Fitting a nanobody to a helical surface of an sce7725 family protein

The site on this target, an sce7725 family protein from Burkholderia pseudomallei, poses a problem of mixed chemistry. Its largely helical surface sets hydrophobic side chains beside charged ones, and a binder has to cover the former without stranding the latter away from water or a partner. All structures and outcomes here come from model predictions, and none from experiment.

Target sequence: MYYPYLYARRGEVLAFRDVVNQLKADGTVIPVLEPVSSNISSLRLALDAAKKAAQPAYVVINPFLGKFKDVDDATKAWMIDAVSIVKSNPFVRPTFIAGQNETLPQLRAFVKAWGGREAGVTCPLR

Starting nanobody: QVQLVESGGGLVQVGGSLRLSCVVSGSDFEDSFIGWYRQAPGKRREMVADIFDPDFTNYAGSVKGRFTISRDNAKKTSYLQMNNVKPEDTGVYYCRLFNSSAYWGQGTQVTVSS

In silico complex, binder last:
């Protein structure tokens, strides 16, 4: 099982979309996508393509909790859209990124919300 | 039609406590941000507290440790518990819902007397 980690920049997201049908057959490659901006339109397009191909993908849904401490409306819209994507796309595996600013209660809340489906936890290098 | 109705404002003595409520109708409440903002005379409206769920809250530095925001999704209601109030907490408190668009209540006055 191979879990390529991608920052969800436009180019990486579009590349994933273009090859997604080639990945579905054996489940050997399951990408991990970390959003890097508050605009998720390219990510939504790529995840729609993955849904059509029945291709699972891990998507980090708390990628900027520390960086999102200044929670502006663009960040809020992104968080709402991420919840919508997870609820509407069974091939999205919600993923919690553990960082210096995350606490154990935040991880427990993630597990309570999403532990009933395939979900991920990742820990970046410090 | 989205409506936000604040209540619980009034006169409170320095060091006292007050609980504000905001009832939301006409919109999805559960997957949204609900927050409290305040405006003193001659000042900009500022964020006081904001909540998505119990583990995703934000507070202004000036109120942290004194104010607690909560929400009850079954009642479509947000609460702001204001403890140990100070004169600088005086102002009009507005409830705000954000779920793709921003919706504001009409506000409730809080006056902290010495």
């Amino acid at each position: 099982m191979y879990y390529p980690y991608l920052y969800a920049r436009r180019g990486e997201v579009l590349a994933f979309r273009d090859v997604v049908n080639q990945l579905k057959a054996d489940g050997t490659v399951i990408p991990v996508l970390e959003p890097v901006s508050s605009n998720i339109s390219s990510l939504r397009l790529a995840l729609d393509a993955a849904k059509k191909a029945a291709q699972p993908a891990y998507v980090v849904i708390n990628p900027f909790l520390g960086k999102f401490k200044d929670v502006d409306d663009a960040t809020k819209a992104w968080m709402i859209d991420a919840v919508s994507i997870v609820k509407s796309n069974p091939f999205v595996r919600p993923t919690f990124i553990a960082g210096q600013n995350e606490t154990l209660p935040q991880l427990r809340a993630f597990v309570k919300a999403w532990g009933g489906r395939e979900a991920g936890v990742t820990c970046p290098l410090r | 039609q989205v409506q936000l109705v604040e209540s619980g404002g009034g006169l409170v003595q320095v060091g006292g406590s007050l609980r504000l409520s905001c009832v939301v109708s006409g919109s999805d409440f559960e997957d949204s941000f609900i927050g409290w903002y305040r405006q003193a005379p001659g000042k900009r409206r500022e964020m006081v507290a904001d909540i998505f769920d119990p583990d995703f809250t934000n507070y202004a530095g000036s109120v942290k440790g004194r104010f607690t925001i909560s929400r009850d999704n079954a009642k479509k209601t947000s609460y702001l518990q204001m403890n140990n109030v100070k004169p600088e907490d005086t102002g009009v408190y507005y409830c705000r819902l954000f779920n793709s668009s921003a919706y504001w209540g009409q506000g409730t006055q809080v006056t902290v007397s010495s």

Numbering runs sequentially along each chain and follows no antibody scheme. All mutations are in the binder. Each mutant is built on and compared with the reference, the best design so far, which at first is the starting nanobody.

1. In CDR1, D31 lies against target V83 and forms a salt bridge with K87, S32 grazes target I80, and F33 covers target K76, M79 and I80. Is D31Y/S32N/F33L predicted to be a stronger binder? No, far weaker, and it has no reliable pose. Losing the salt bridge or the aromatic ring could be responsible, but the effects cannot be separated.

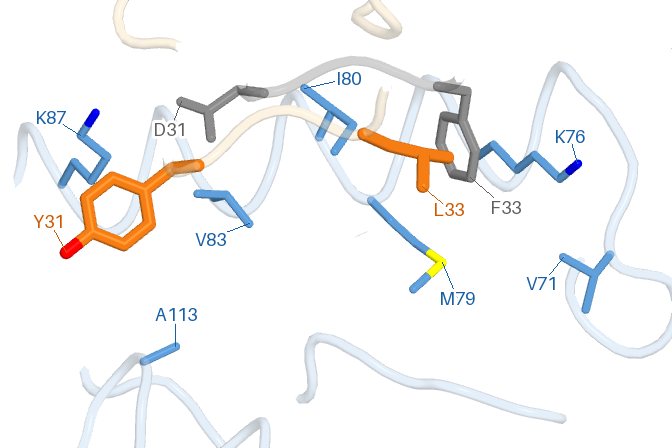
D31Y and F33L near target K76, M79, I80, V83 and K87, with old side chains gray, new ones orange and target residues blue. These views use one predicted model apiece and draw its polar contacts as dashes; some don't hold up in repeat predictions, and the text doesn't count them.

2. Besides F33 on the target's K76 helix, the binder has CDR2 residues D55 on target A109 and F56 on target L65 and M79. Should F33W/D55A/F56L be considered a gain-of-binding mutant? Yes, it gains predicted binding and becomes the reference. W33 keeps the old contacts and adds a hydrogen bond to the backbone of target K76. A55 meets target A109 and F110, L56 rests on target N62, and binder T57 now hydrogen-bonds to target Q106. A larger ring with a hydrogen-bond donor and the removal of a charge beside hydrophobic residues are both plausible benefits.

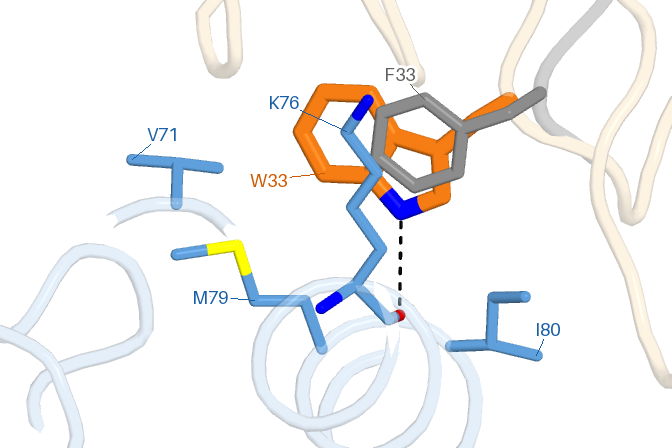
F33W with target V71, K76, M79 and I80.

3. L56 rests on target N62, T57 hydrogen-bonds to target Q106, and F98 in CDR3 lies across target D73, K76 and A77. True or false: L56F/T57S/F98Y would boost predicted affinity. False; it stays about level, and the reference stands. F56 spreads over target I61, N62 and M79, and Y98 adds target I80, while S57 keeps only a faint contact with Q106. The extra packing may offset the lost hydrogen bonds, or none of these differences may matter much.

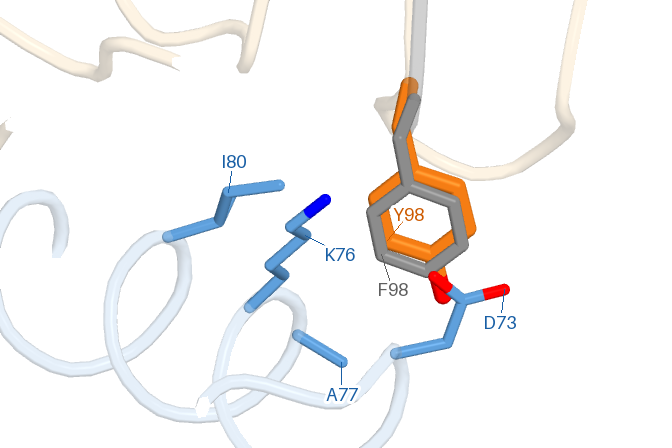
F98Y with target D73, K76, A77 and I80.

4. In the reference, D31 and N99 only brush target I80, and T57 has its hydrogen bonds to target Q106. Does D31N/T57I/N99H impair predicted binding? No, it improves it, and this mutant becomes the reference. H99 settles against target I80, N31 lightly touches target I80 and K87, and I57 just reaches Q106. The hydrogen bonds from position 57 thus appear dispensable. Better coverage of I80 may explain the gain, though no mutation is tested alone.

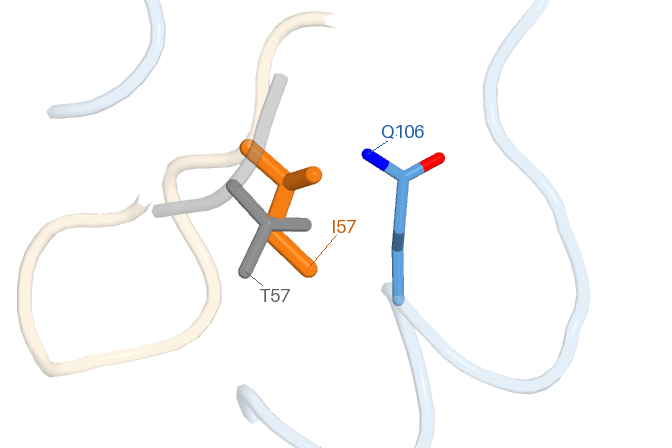
T57I with target Q106.

5. D50 forms a salt bridge with target K76, P54 has no lasting target contact, and F98 lies over target D73, K76 and A77. Is D50Q/P54M/F98N expected to be deleterious to binding? Yes, and the reference stays. Q50 hydrogen-bonds to K76, N98 hydrogen-bonds to D73 and K76, and M54 skims target A109, while binder H99 leaves target I80. Neutral hydrogen bonds seem a poor exchange for a charge pair and an aromatic surface.

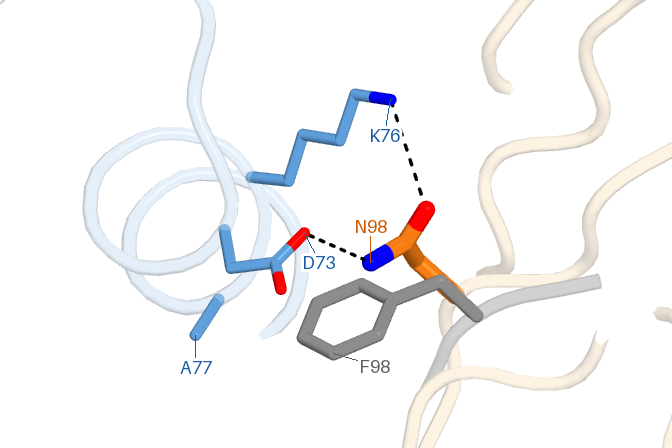
F98N with target D73, K76 and A77.

6. D50 pairs with target K76, and A55 sits on target F110. R96 forms a salt bridge with target D73, although it also lies near the like charge of K76. Is D50N/A55Y/R96P a stronger binder in the model? No, it is much weaker, with no dependable placement on the target. Both salt-bridging side chains are gone, tyrosine may crowd the space alanine occupied, and proline may distort the base of CDR3. Any of these could suffice.

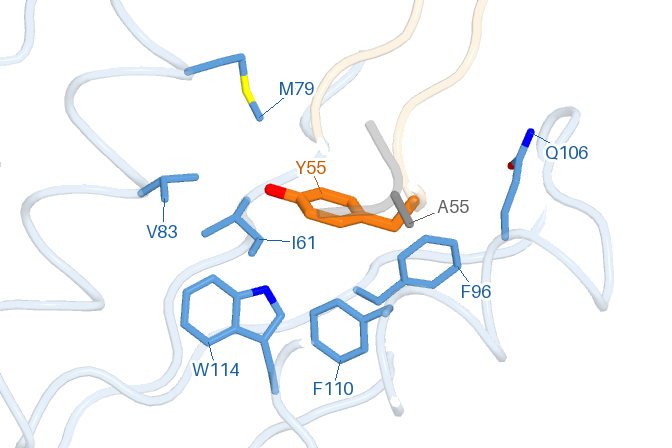
A55Y with target I61, M79, V83, F96, Q106 and F110.

7. Along CDR2, D50 pairs with target K76, L56 touches target N62, and N58 touches target V71. Should D50G/L56N/N58E count as a predicted gain of binding? No, it loses heavily. G50 makes no lasting contact, N56 only skims target I61, N62 and M79, and binder A55 and H99 lose their hold on target F110 and I80. E58 keeps V71 and forms its own salt bridge with K76, yet does not rescue the mutant. The placement of the acid may matter, as may a nonpolar side chain at 56.

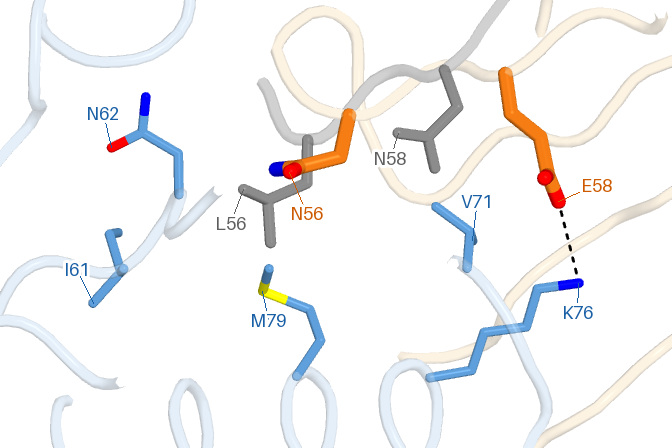
L56N and N58E with target I61, N62, V71, K76 and M79.

8. N31 brushes target I80 and K87, while W33 covers target K76, M79 and I80 and hydrogen-bonds to the K76 backbone. True or false: N31M/W33Q would raise computed affinity. False; it drops sharply. M31 gains packing against target V83, S84 and K87, but Q33 retains only K76, and binder A55, N58 and H99 also lose contacts. Added packing at the edge probably cannot replace a broad ring at the center.

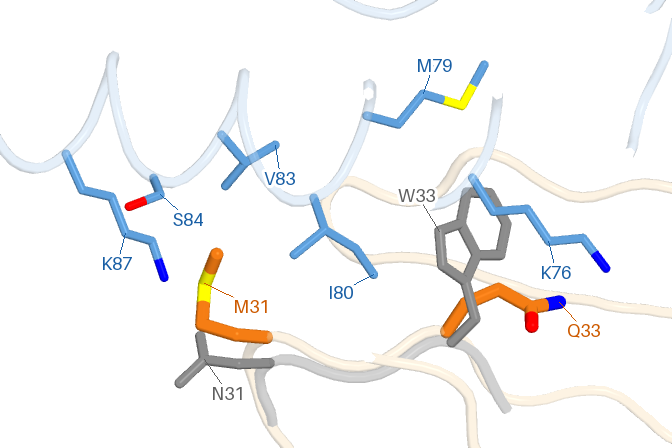
W33Q and N31M with target K76, M79, I80, V83, S84 and K87.

9. D50 is the partner of target K76, and L56 lies on target N62. Does D50A/L56D impair modelled binding? Yes, severely, and the model finds no convincing pose. The likely costs are that the lysine loses its counter-charge and that a carboxylate arrives near hydrophobic target I61 and M79.

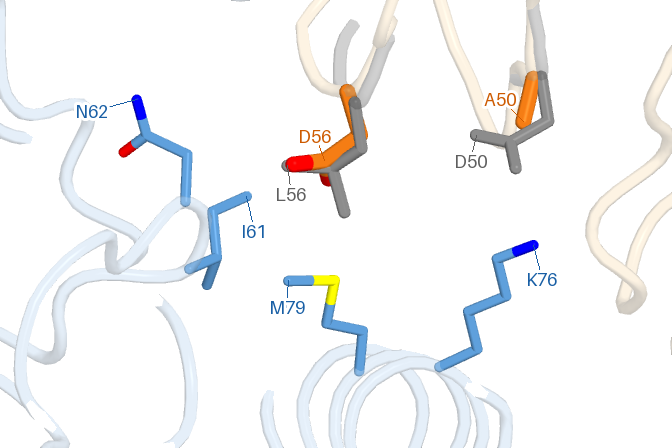
L56D and D50A overlaid on the reference pose, with target I61, N62, K76 and M79.

10. W33, D50 and F98 all meet target K76, the rings by packing and the acid by a salt bridge. Is W33Q/D50Y/F98R predicted to be deleterious? Yes, strongly, and its pose is uncertain. It removes both rings and the acid while introducing a positive charge near the lysine, so it probably dismantles the whole arrangement around K76.

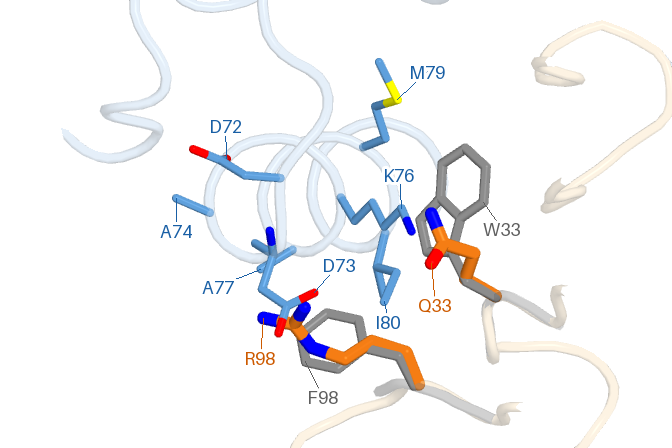
F98R and W33Q overlaid on the reference pose, with target D73, K76, A77, M79 and I80.

11. W33 covers target K76, M79 and I80, P54 has no persistent contact, and F98 lies on target D73, K76 and A77. Is W33E/P54F/F98Y expected to bind more strongly? No, far more weakly, and no trustworthy complex emerges. F98Y was tolerated in mutant 3, so suspicion falls on the other mutations. Glutamate is a poor match for M79 and I80, and replacing proline with phenylalanine may reshape CDR2.

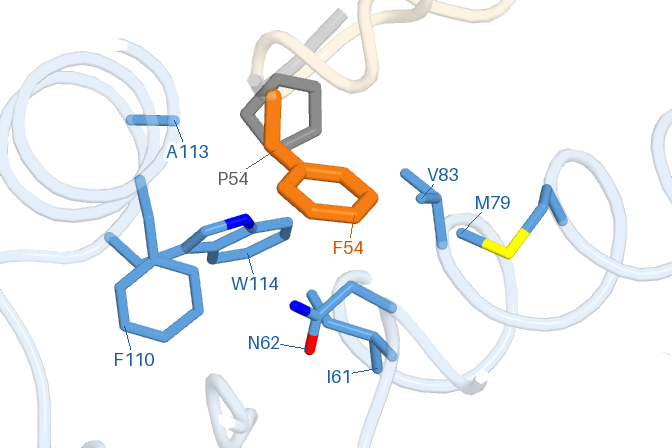
P54F with target I61, N62, M79, V83, F110, A113 and W114.

12. F52 rests on target I80 and V83, and its neighbor D53 has no stable target contact. Should F52L/D53N be considered a gain-of-binding mutant? Yes, predicted binding rises, and it becomes the reference. L52 lies against target M79 and I80, N53 grazes target V83, and the backbone of binder A55 gains a hydrogen bond to target Q106. A smaller hydrophobic side chain and the loss of a charge may together let CDR2 seat better.

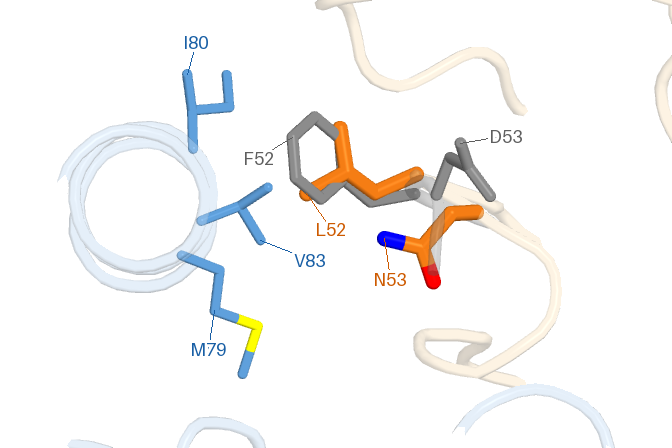
F52L and D53N with target M79, I80 and V83.

13. W33 still spans target K76, M79 and I80, and L56 still touches target N62. True or false: W33A/L56I would boost predicted affinity. False; it falls steeply, and the binder cannot be placed with confidence. Isoleucine branches closer to the backbone than leucine and could fit less well, but removing the entire indole ring is the likelier cause, in line with the other mutants lacking an aromatic residue at 33.

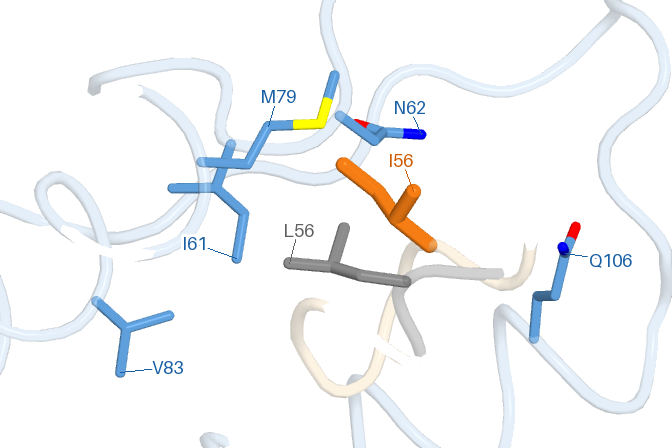
L56I with target I61, N62, M79, V83 and Q106.

14. N31 lightly touches target I80 and K87, L52 lies on target M79 and I80, and N53 grazes target V83. Does N31Y/L52Y/N53Q impair predicted binding? Yes, and the reference is kept. Y52 contacts target I80 and V83 instead of M79, Y31 and Q53 make only glancing contacts, and binder A55 trades target A109 for target F96. The added bulk may shift CDR2 without buying useful packing.

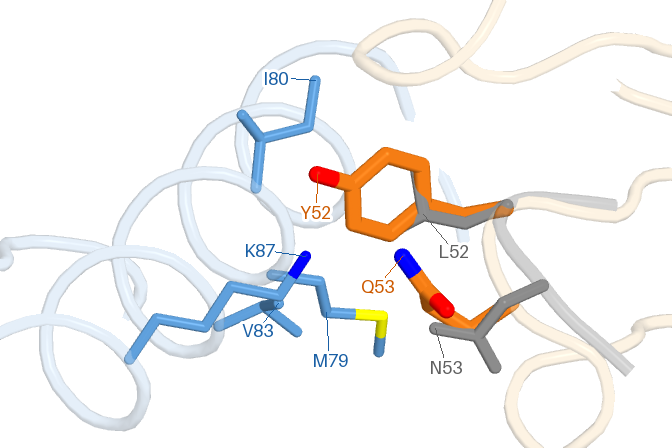
L52Y and N53Q with target M79, I80, V83 and K87.

15. N58 lies against target V71, while the binder's S101 has no regular contact with the target. Is N58L/S101R deleterious to computed binding? Yes, it is. L58 still lies against V71 and R101 finds no steady partner, so the contacts do not explain the loss.

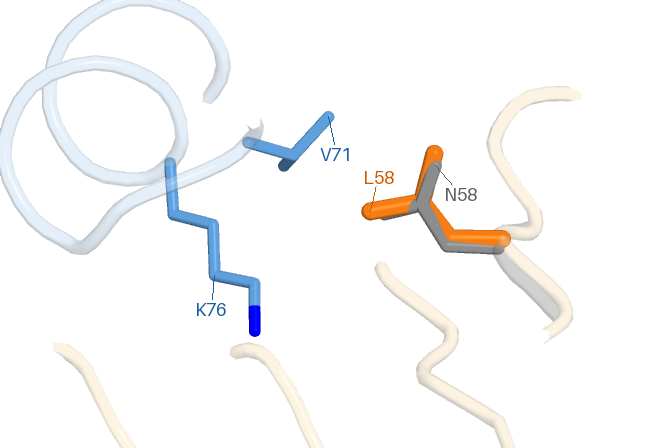
N58L with target V71 and K76.

16. N31 brushes target I80 and K87, and L52 covers target M79 and I80. A55 rests on target A109 and F110, with its backbone hydrogen-bonded to Q106. Is N31D/L52F/A55G predicted to be a stronger binder? No, it is weaker. D31 forms a salt bridge with K87 and F52 adds target V83, but G55 only skims Q106 and A109, and binder I57 loses its packing on Q106. Losing the methyl group and loosening the backbone at 55 may outweigh the new contacts.

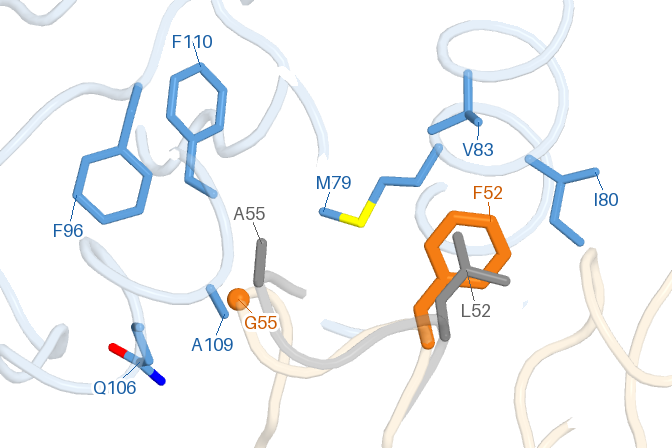
L52F and A55G with target M79, I80, V83, Q106, A109 and F110.

The best design overall is mutant 12, which carries D31N, F33W, F52L, D53N, D55A, F56L, T57I and N99H. It has a confidently modelled interface and is predicted to bind far better than the starting nanobody.

Final nanobody: QVQLVESGGGLVQVGGSLRLSCVVSGSDFENSWIGWYRQAPGKRREMVADILNPALINYAGSVKGRFTISRDNAKKTSYLQMNNVKPEDTGVYYCRLFHSSAYWGQGTQVTVSS

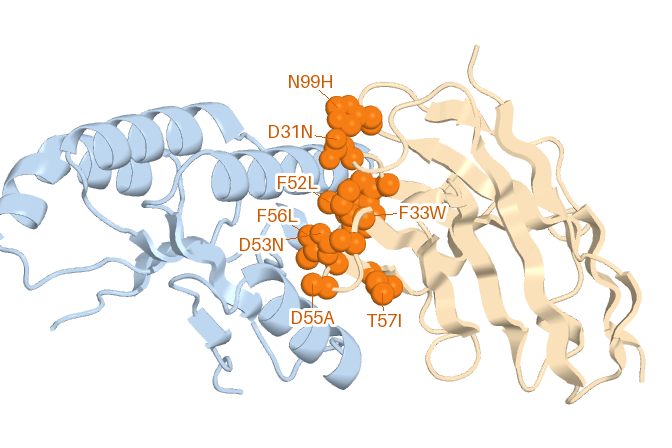
The whole final complex, with the target pale blue, the binder pale orange and side chains that differ from the start as orange spheres.

The predictions favor a binder built around target K76, M79 and I80, although the mutations always come in groups and each position's role is inferred. Binder position 33 wants a large aromatic side chain, preferably tryptophan, to cover these residues. Position 50 wants aspartate to pair with K76, which also hydrogen-bonds to framework Y37. In CDR3, R96 pairs with target D73, phenylalanine or tyrosine at 98 covers target D73, K76 and A77, and H99 rests on I80.

Across CDR2, the predictions favor compact, uncharged side chains: leucine at 52 on target M79 and I80, alanine at 55 against target A109 and F110, and leucine at 56 by target N62, where phenylalanine is also tolerated. The salt bridge to target K87 and the hydrogen bonds from position 57 appear optional. The changes to avoid, since each occurs only in mutants predicted to bind worse, are losing the ring at 33 or 98, replacing D50, putting glycine or tyrosine at 55, and making 56 polar.